User: The target is a WXG100 family type VII secretion target from Actinoalloteichus.

Target sequence: MRPVFSYADGEGEMSQQTRLTPAELRATAGRHDSEADSLNRERQRVQGEVSALVSGNSGALINTLKRVHEQWDGEFARIEQKLREMAEQVRNSANKLESTDETSGQDLMNVGNQGNPYAGML

Starting minibinder: MRLTDWFREMFKEMIELLKKAKNSPNSKDYKKLLKEYIRLFERFFKSLHEFYGDPDAFFFIII

All structures and binding outcomes here are predictions, not experimental measurements.

What happens when the binder changes arginine 8 to leucine and lysine 22 to methionine?

Reply: The pair is predicted to weaken binding. Both sit in the first helix, where Arg8 forms a salt bridge with target Glu35 and Lys22 only grazes target Leu53. Leucine cannot supply that charge, a plausible cost, though the variant has no reliable pose to confirm it.

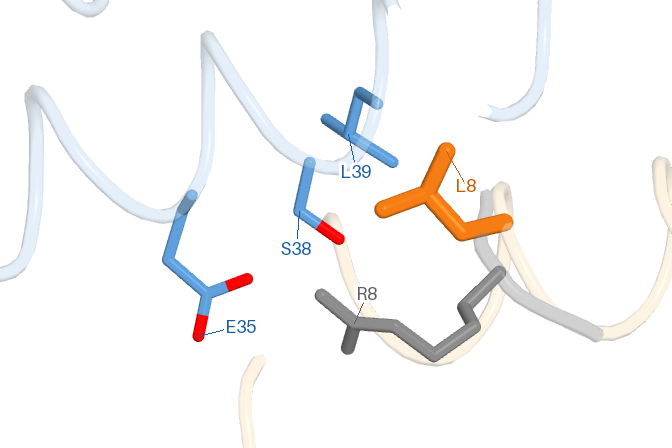
Arginine 8 to leucine near target Glu35, Ser38 and Leu39, with the old side chain gray, the new orange and target residues blue. Here and below, any dashes link polar atoms that lie close in one sampled model; the text goes by what most predictions agree on, which may be fewer bonds.

User: What about phenylalanine 7 to glutamate, isoleucine 38 to valine and isoleucine 63 to serine?

Reply: Predicted binding weakens. Binder Phe7 rests on target Leu39 and Ile79, while the second helix's Ile38 meets target Thr64 and Leu65. The terminal Ile63 hardly participates. The new placement is uncertain, but a charge against hydrophobic residues is the likeliest problem.

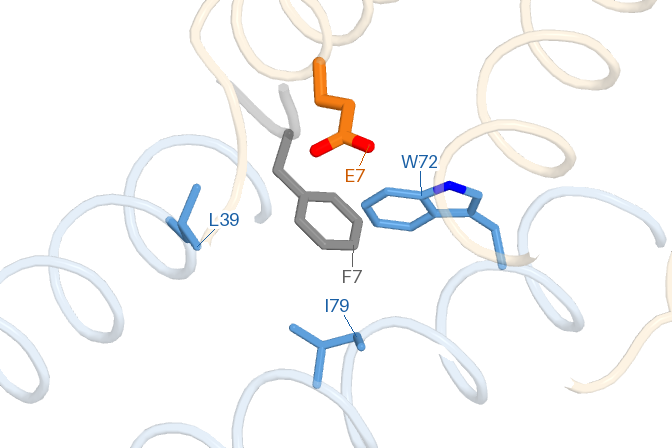
Phenylalanine 7 to glutamate, with target Leu39, Trp72 and Ile79.

User: And phenylalanine 11 to arginine with leucine 18 to valine?

Reply: These are also predicted to weaken binding, leaving no dependable pose. In the first helix, Phe11 nestles among target Leu39, Glu42, Arg43, Val46, Trp72 and Phe76, and Leu18 lies against target Glu49 and Val50. Arginine probably suits that largely nonpolar pocket poorly.

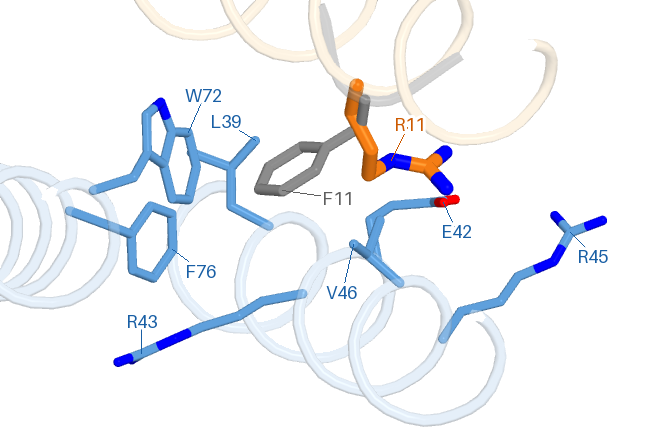
Phenylalanine 11 to arginine, with target Leu39, Val46, Trp72 and Phe76.

User: How do lysine 31 to histidine and phenylalanine 45 to leucine fare?

Reply: They are predicted to weaken binding sharply. From the second helix, Lys31 touches target Leu61 and Phe45 covers target Gln71 and Glu75. Shorter side chains may lose that reach, but without a trustworthy pose the size of the drop is unexplained.

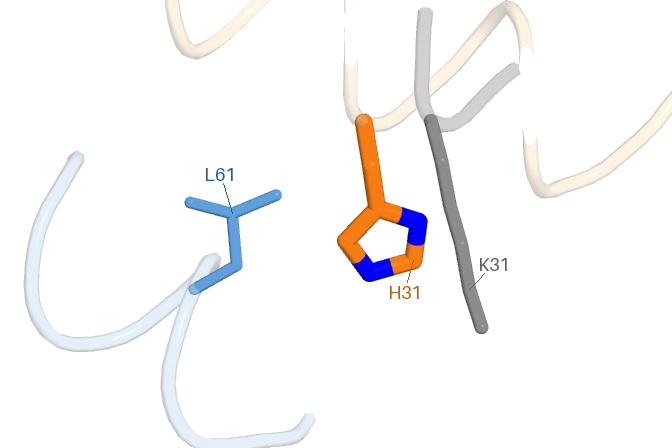
Lysine 31 to histidine, with target Leu61.

User: What of leucine 3 to proline and leucine 18 to methionine?

Reply: Weaker binding is predicted, with an unsettled placement. Binder Leu3 leans on target Ile79, and proline could lose that contact or reshape the start of the helix. Flexible methionine may also fit target Glu49 and Val50 less snugly.

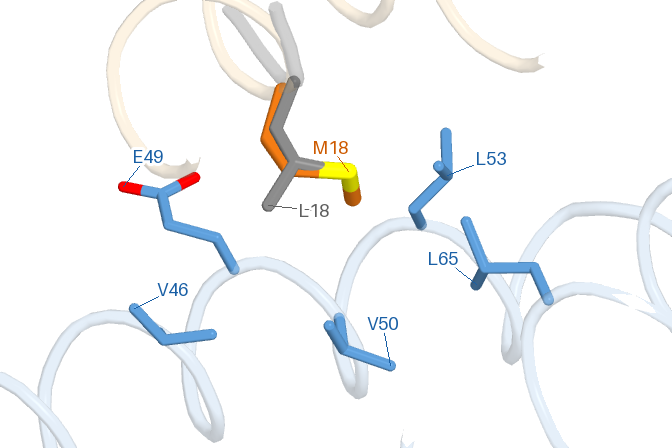
Leucine 18 to methionine, with target Val46, Glu49 and Val50.

User: Suppose we change leucine 34 to tyrosine and phenylalanine 45 to tyrosine?

Reply: That is expected to weaken binding. Binder Leu34 sits against target Leu61, where a large polar ring may crowd the fit. Position 45 adds a hydroxyl near target Gln71 and Glu75. No clear pose emerges to separate these effects.

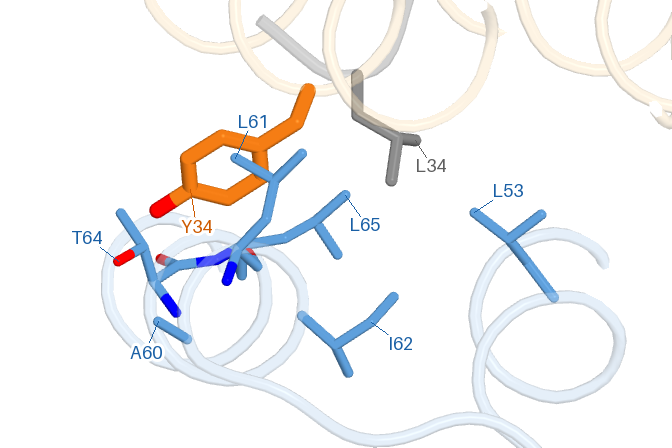
Leucine 34 to tyrosine, with target Leu61, Ile62 and Leu65.

User: What about phenylalanine 11 to valine and leucine 18 to alanine?

Reply: Predicted binding is about unchanged. Binder Val11 keeps only target Glu42 and Val46, while Ala18 trades target Val50 for Leu53. Binder Tyr30 gains a hydrogen bond to that leucine's backbone, so rearrangement may offset the lost packing. The starting design remains the running best.

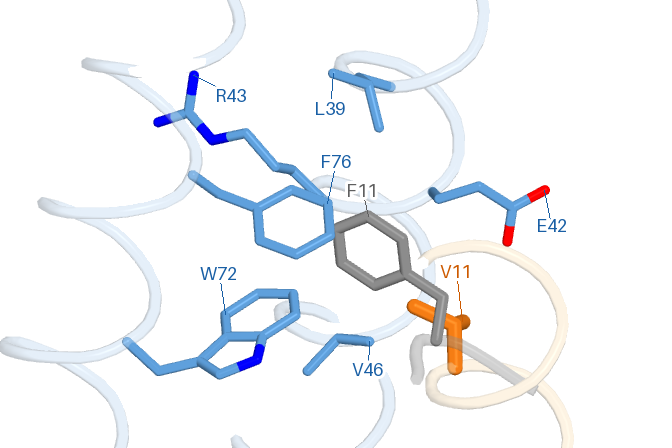
Phenylalanine 11 to valine, with target Glu42, Val46, Trp72 and Phe76.

User: And leucine 18 to tryptophan, tyrosine 30 to aspartate and isoleucine 38 to phenylalanine?

Reply: This trial is predicted to weaken binding greatly, and yields no credible pose. Binder Tyr30, in the second helix, normally lies on target Leu53, a poor partner for aspartate. The two new rings may also crowd target Val50 and Leu65.

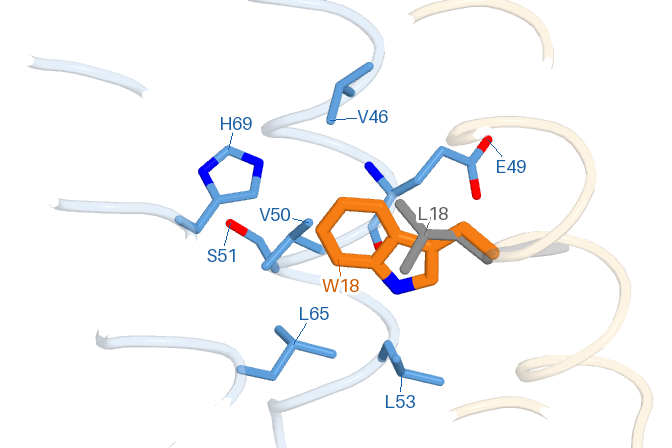
Leucine 18 to tryptophan, with target Glu49, Val50, Leu53 and Leu65.

User: How about leucine 18 to phenylalanine with tyrosine 30 to lysine?

Reply: The prediction is weaker binding. Again the binder puts a ring near target Val50 and a charge near target Leu53. Either could be unfavorable, and the placement is too uncertain to decide.

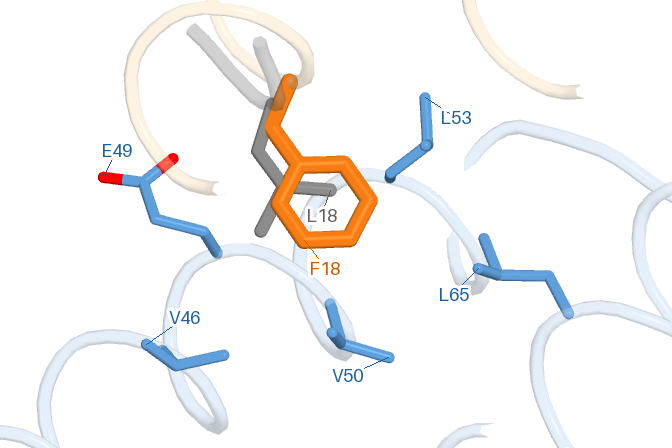
Leucine 18 to phenylalanine, with target Glu49, Val50 and Leu53.

User: What do leucine 34 to isoleucine and phenylalanine 59 to valine do?

Reply: They leave predicted binding much the same and are not kept. Binder Ile34 preserves the hydrophobic contact with target Leu61. In the third helix, Val59 loses the ring's contact with target Met86, which therefore seems dispensable.

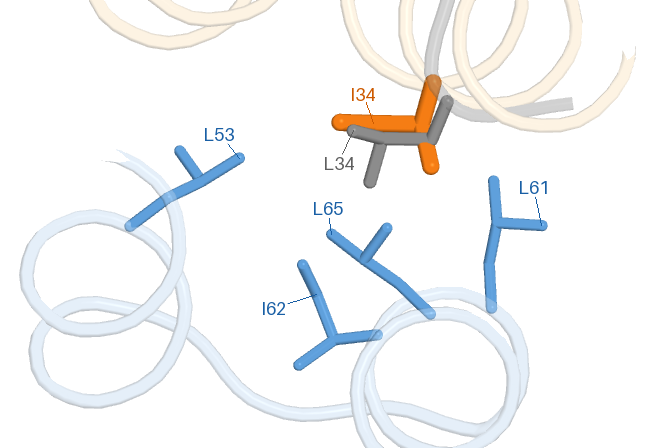
Leucine 34 to isoleucine, with target Leu61, Ile62 and Leu65.

User: And threonine 4 to asparagine with phenylalanine 7 to tyrosine?

Reply: Together they are predicted to weaken binding. Binder Thr4 touches target Glu35 and Leu39, and asparagine lacks its methyl group. Tyrosine brings a hydroxyl toward target Leu39 and Ile79. Added polarity may hurt, though no firm pose supports this.

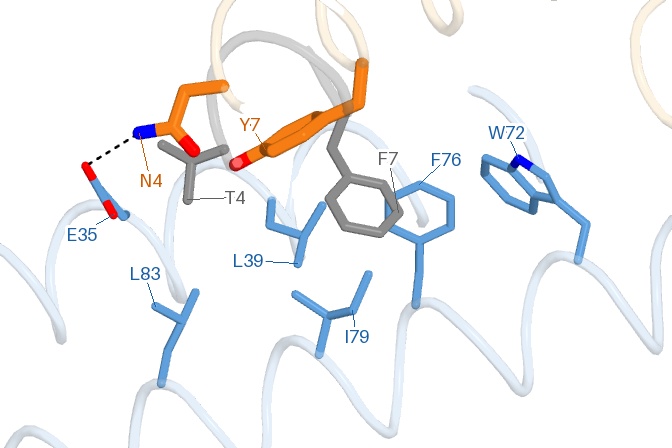
Threonine 4 to asparagine and phenylalanine 7 to tyrosine, with target Glu35, Leu39 and Ile79.

User: What about arginine 2 to tyrosine and lysine 22 to glutamine?

Reply: Binding is expected to weaken, and the placement becomes unclear. Binder Arg2, ahead of the first helix, has no lasting contact, and Lys22 merely brushes target Leu53. Both mutations remove positive charge, but the contacts do not explain the result.

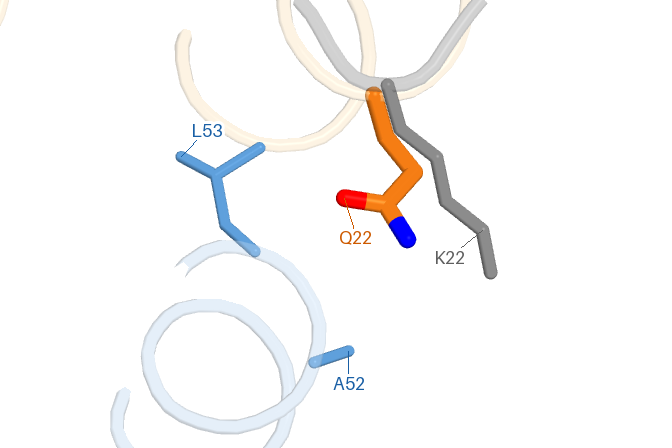
Lysine 22 to glutamine, with target Ala52 and Leu53.

User: What happens with isoleucine 15 to leucine, alanine 21 to isoleucine and phenylalanine 41 to glutamine?

Reply: The trio is predicted to strengthen binding and becomes the running best. In the first helix, Leu15 retains target Arg45 and Val46, while Ile21 settles against target Leu53, which alanine scarcely reached. In the second, Gln41 keeps target Val68 and Trp72 but loses His69. Fuller hydrophobic coverage may help, although no mutation is isolated.

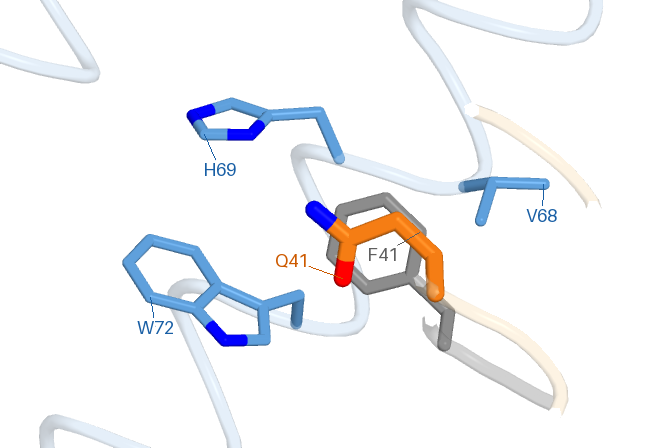
Phenylalanine 41 to glutamine, with target Val68, His69 and Trp72.

User: On that design, what about phenylalanine 7 to leucine and tyrosine 37 to leucine?

Reply: Predicted binding strengthens, and both carry forward. Binder Leu7 holds target Leu39 and Ile79 but releases Phe76. In the second helix, Leu37 stays on target Leu65, giving up tyrosine's hydrogen bond to target His69. Binder Glu42 now reaches target Val68, so smaller nonpolar side chains may let the helices seat better.

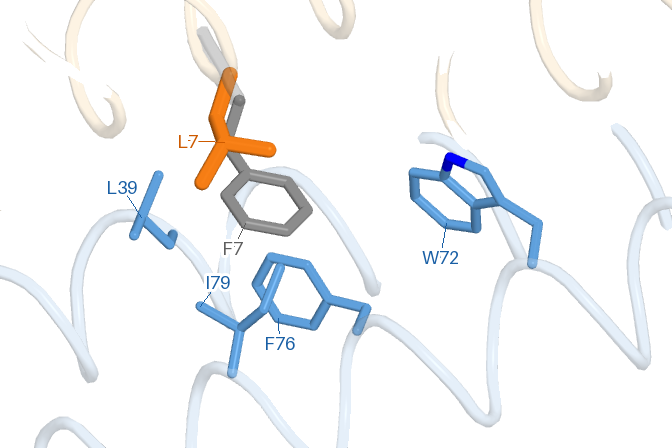
Phenylalanine 7 to leucine, with target Leu39, Phe76 and Ile79.

User: And leucine 37 to valine with phenylalanine 59 to tyrosine?

Reply: Against the running best, this is predicted to weaken binding. Binder Val37 hardly reaches target Leu65, and Tyr59 only skims target Met86. Since the latter contact seemed dispensable earlier, shortening position 37 is the likelier cause.

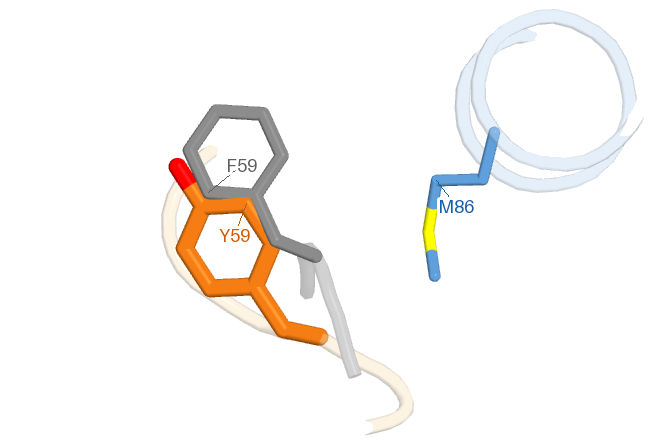
Phenylalanine 59 to tyrosine, with target Met86.

User: How about phenylalanine 11 to valine and phenylalanine 59 to tryptophan?

Reply: Stronger binding is predicted, giving a new running best. Binder Val11 loses target Leu39 and Arg43 but keeps Glu42, Val46, Trp72 and Phe76, while Trp59 makes little contact with target Met86. Binder Leu7 and Met10 gain target Phe76, suggesting that valine leaves its neighbors room. Its earlier trial had a different partner and background, so it cannot take sole credit.

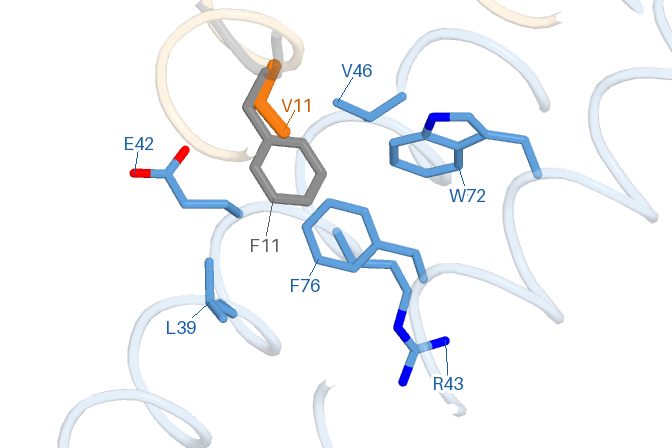
Phenylalanine 11 to valine, with target Glu42, Val46, Trp72 and Phe76.

User: What about leucine 18 to alanine and phenylalanine 44 to glutamine?

Reply: These mutations are predicted to weaken binding and are dropped. Binder Ala18 keeps target Glu49 but loses Val50. In the second helix, Phe44 spans target Trp72, Glu75 and Ile79, whereas glutamine offers only a hydrogen bond to Trp72. Binder Met10 also loses target Trp72 and Phe76. The new bond apparently cannot repay that packing.

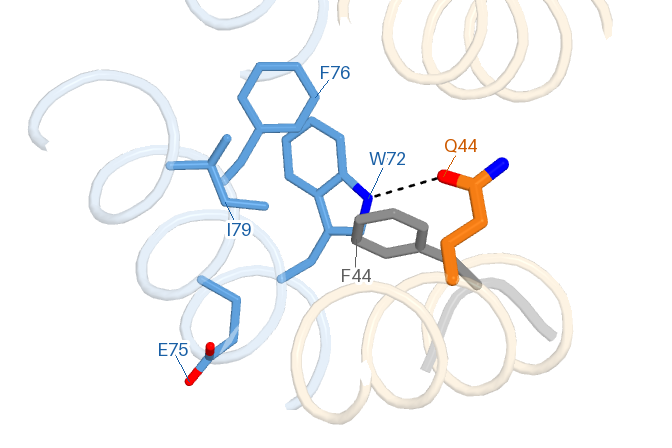
Phenylalanine 44 to glutamine, with target Trp72, Glu75, Phe76 and Ile79.

User: Which design is best overall, and what does this target want?

Reply: The best carries Leu7, Val11, Leu15, Ile21, Leu37, Gln41 and Trp59. It has a confidently modelled interface and is predicted to bind far more strongly than the start.

Final sequence: MRLTDWLREMVKEMLELLKKIKNSPNSKDYKKLLKELIRLQERFFKSLHEFYGDPDAFWFIII

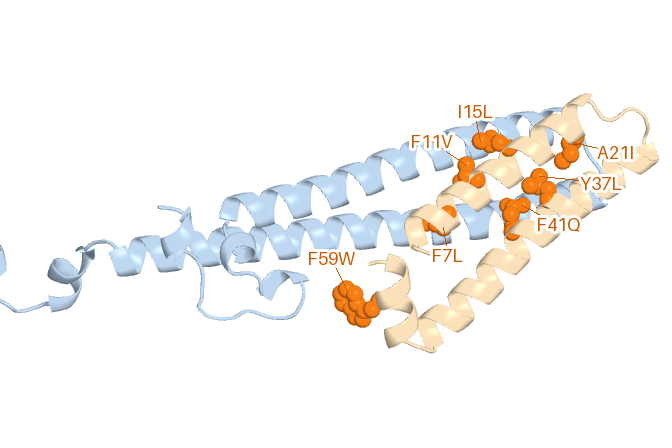
The final complex, with the target pale blue, the binder pale orange and side chains that differ from the start as orange spheres.

The predictions favor mostly nonpolar side chains along the binder's first two helices. In the first, Leu7, Met10 and Val11 cover target Leu39, Trp72, Phe76 and Ile79, while Leu15, Leu18 and Ile21 follow target Val46, Val50 and Leu53. In the second, Leu34, Leu37 and Ile38 meet target Leu61 and Leu65, and the rings of Phe44 and Phe45 lie against target Trp72 and Glu75.

Polar partners appear at particular spots: binder Arg2 pairs with target Glu35, and Tyr30 and Gln41 form hydrogen bonds with target Asn57 and His69, respectively.

The predictions discourage charge at binder positions 7, 11 and 30, aromatic rings at 18, 34 and 38, shortening Leu37, and replacing Phe44 or Phe45. Because every trial combines mutations, each preference remains an inference.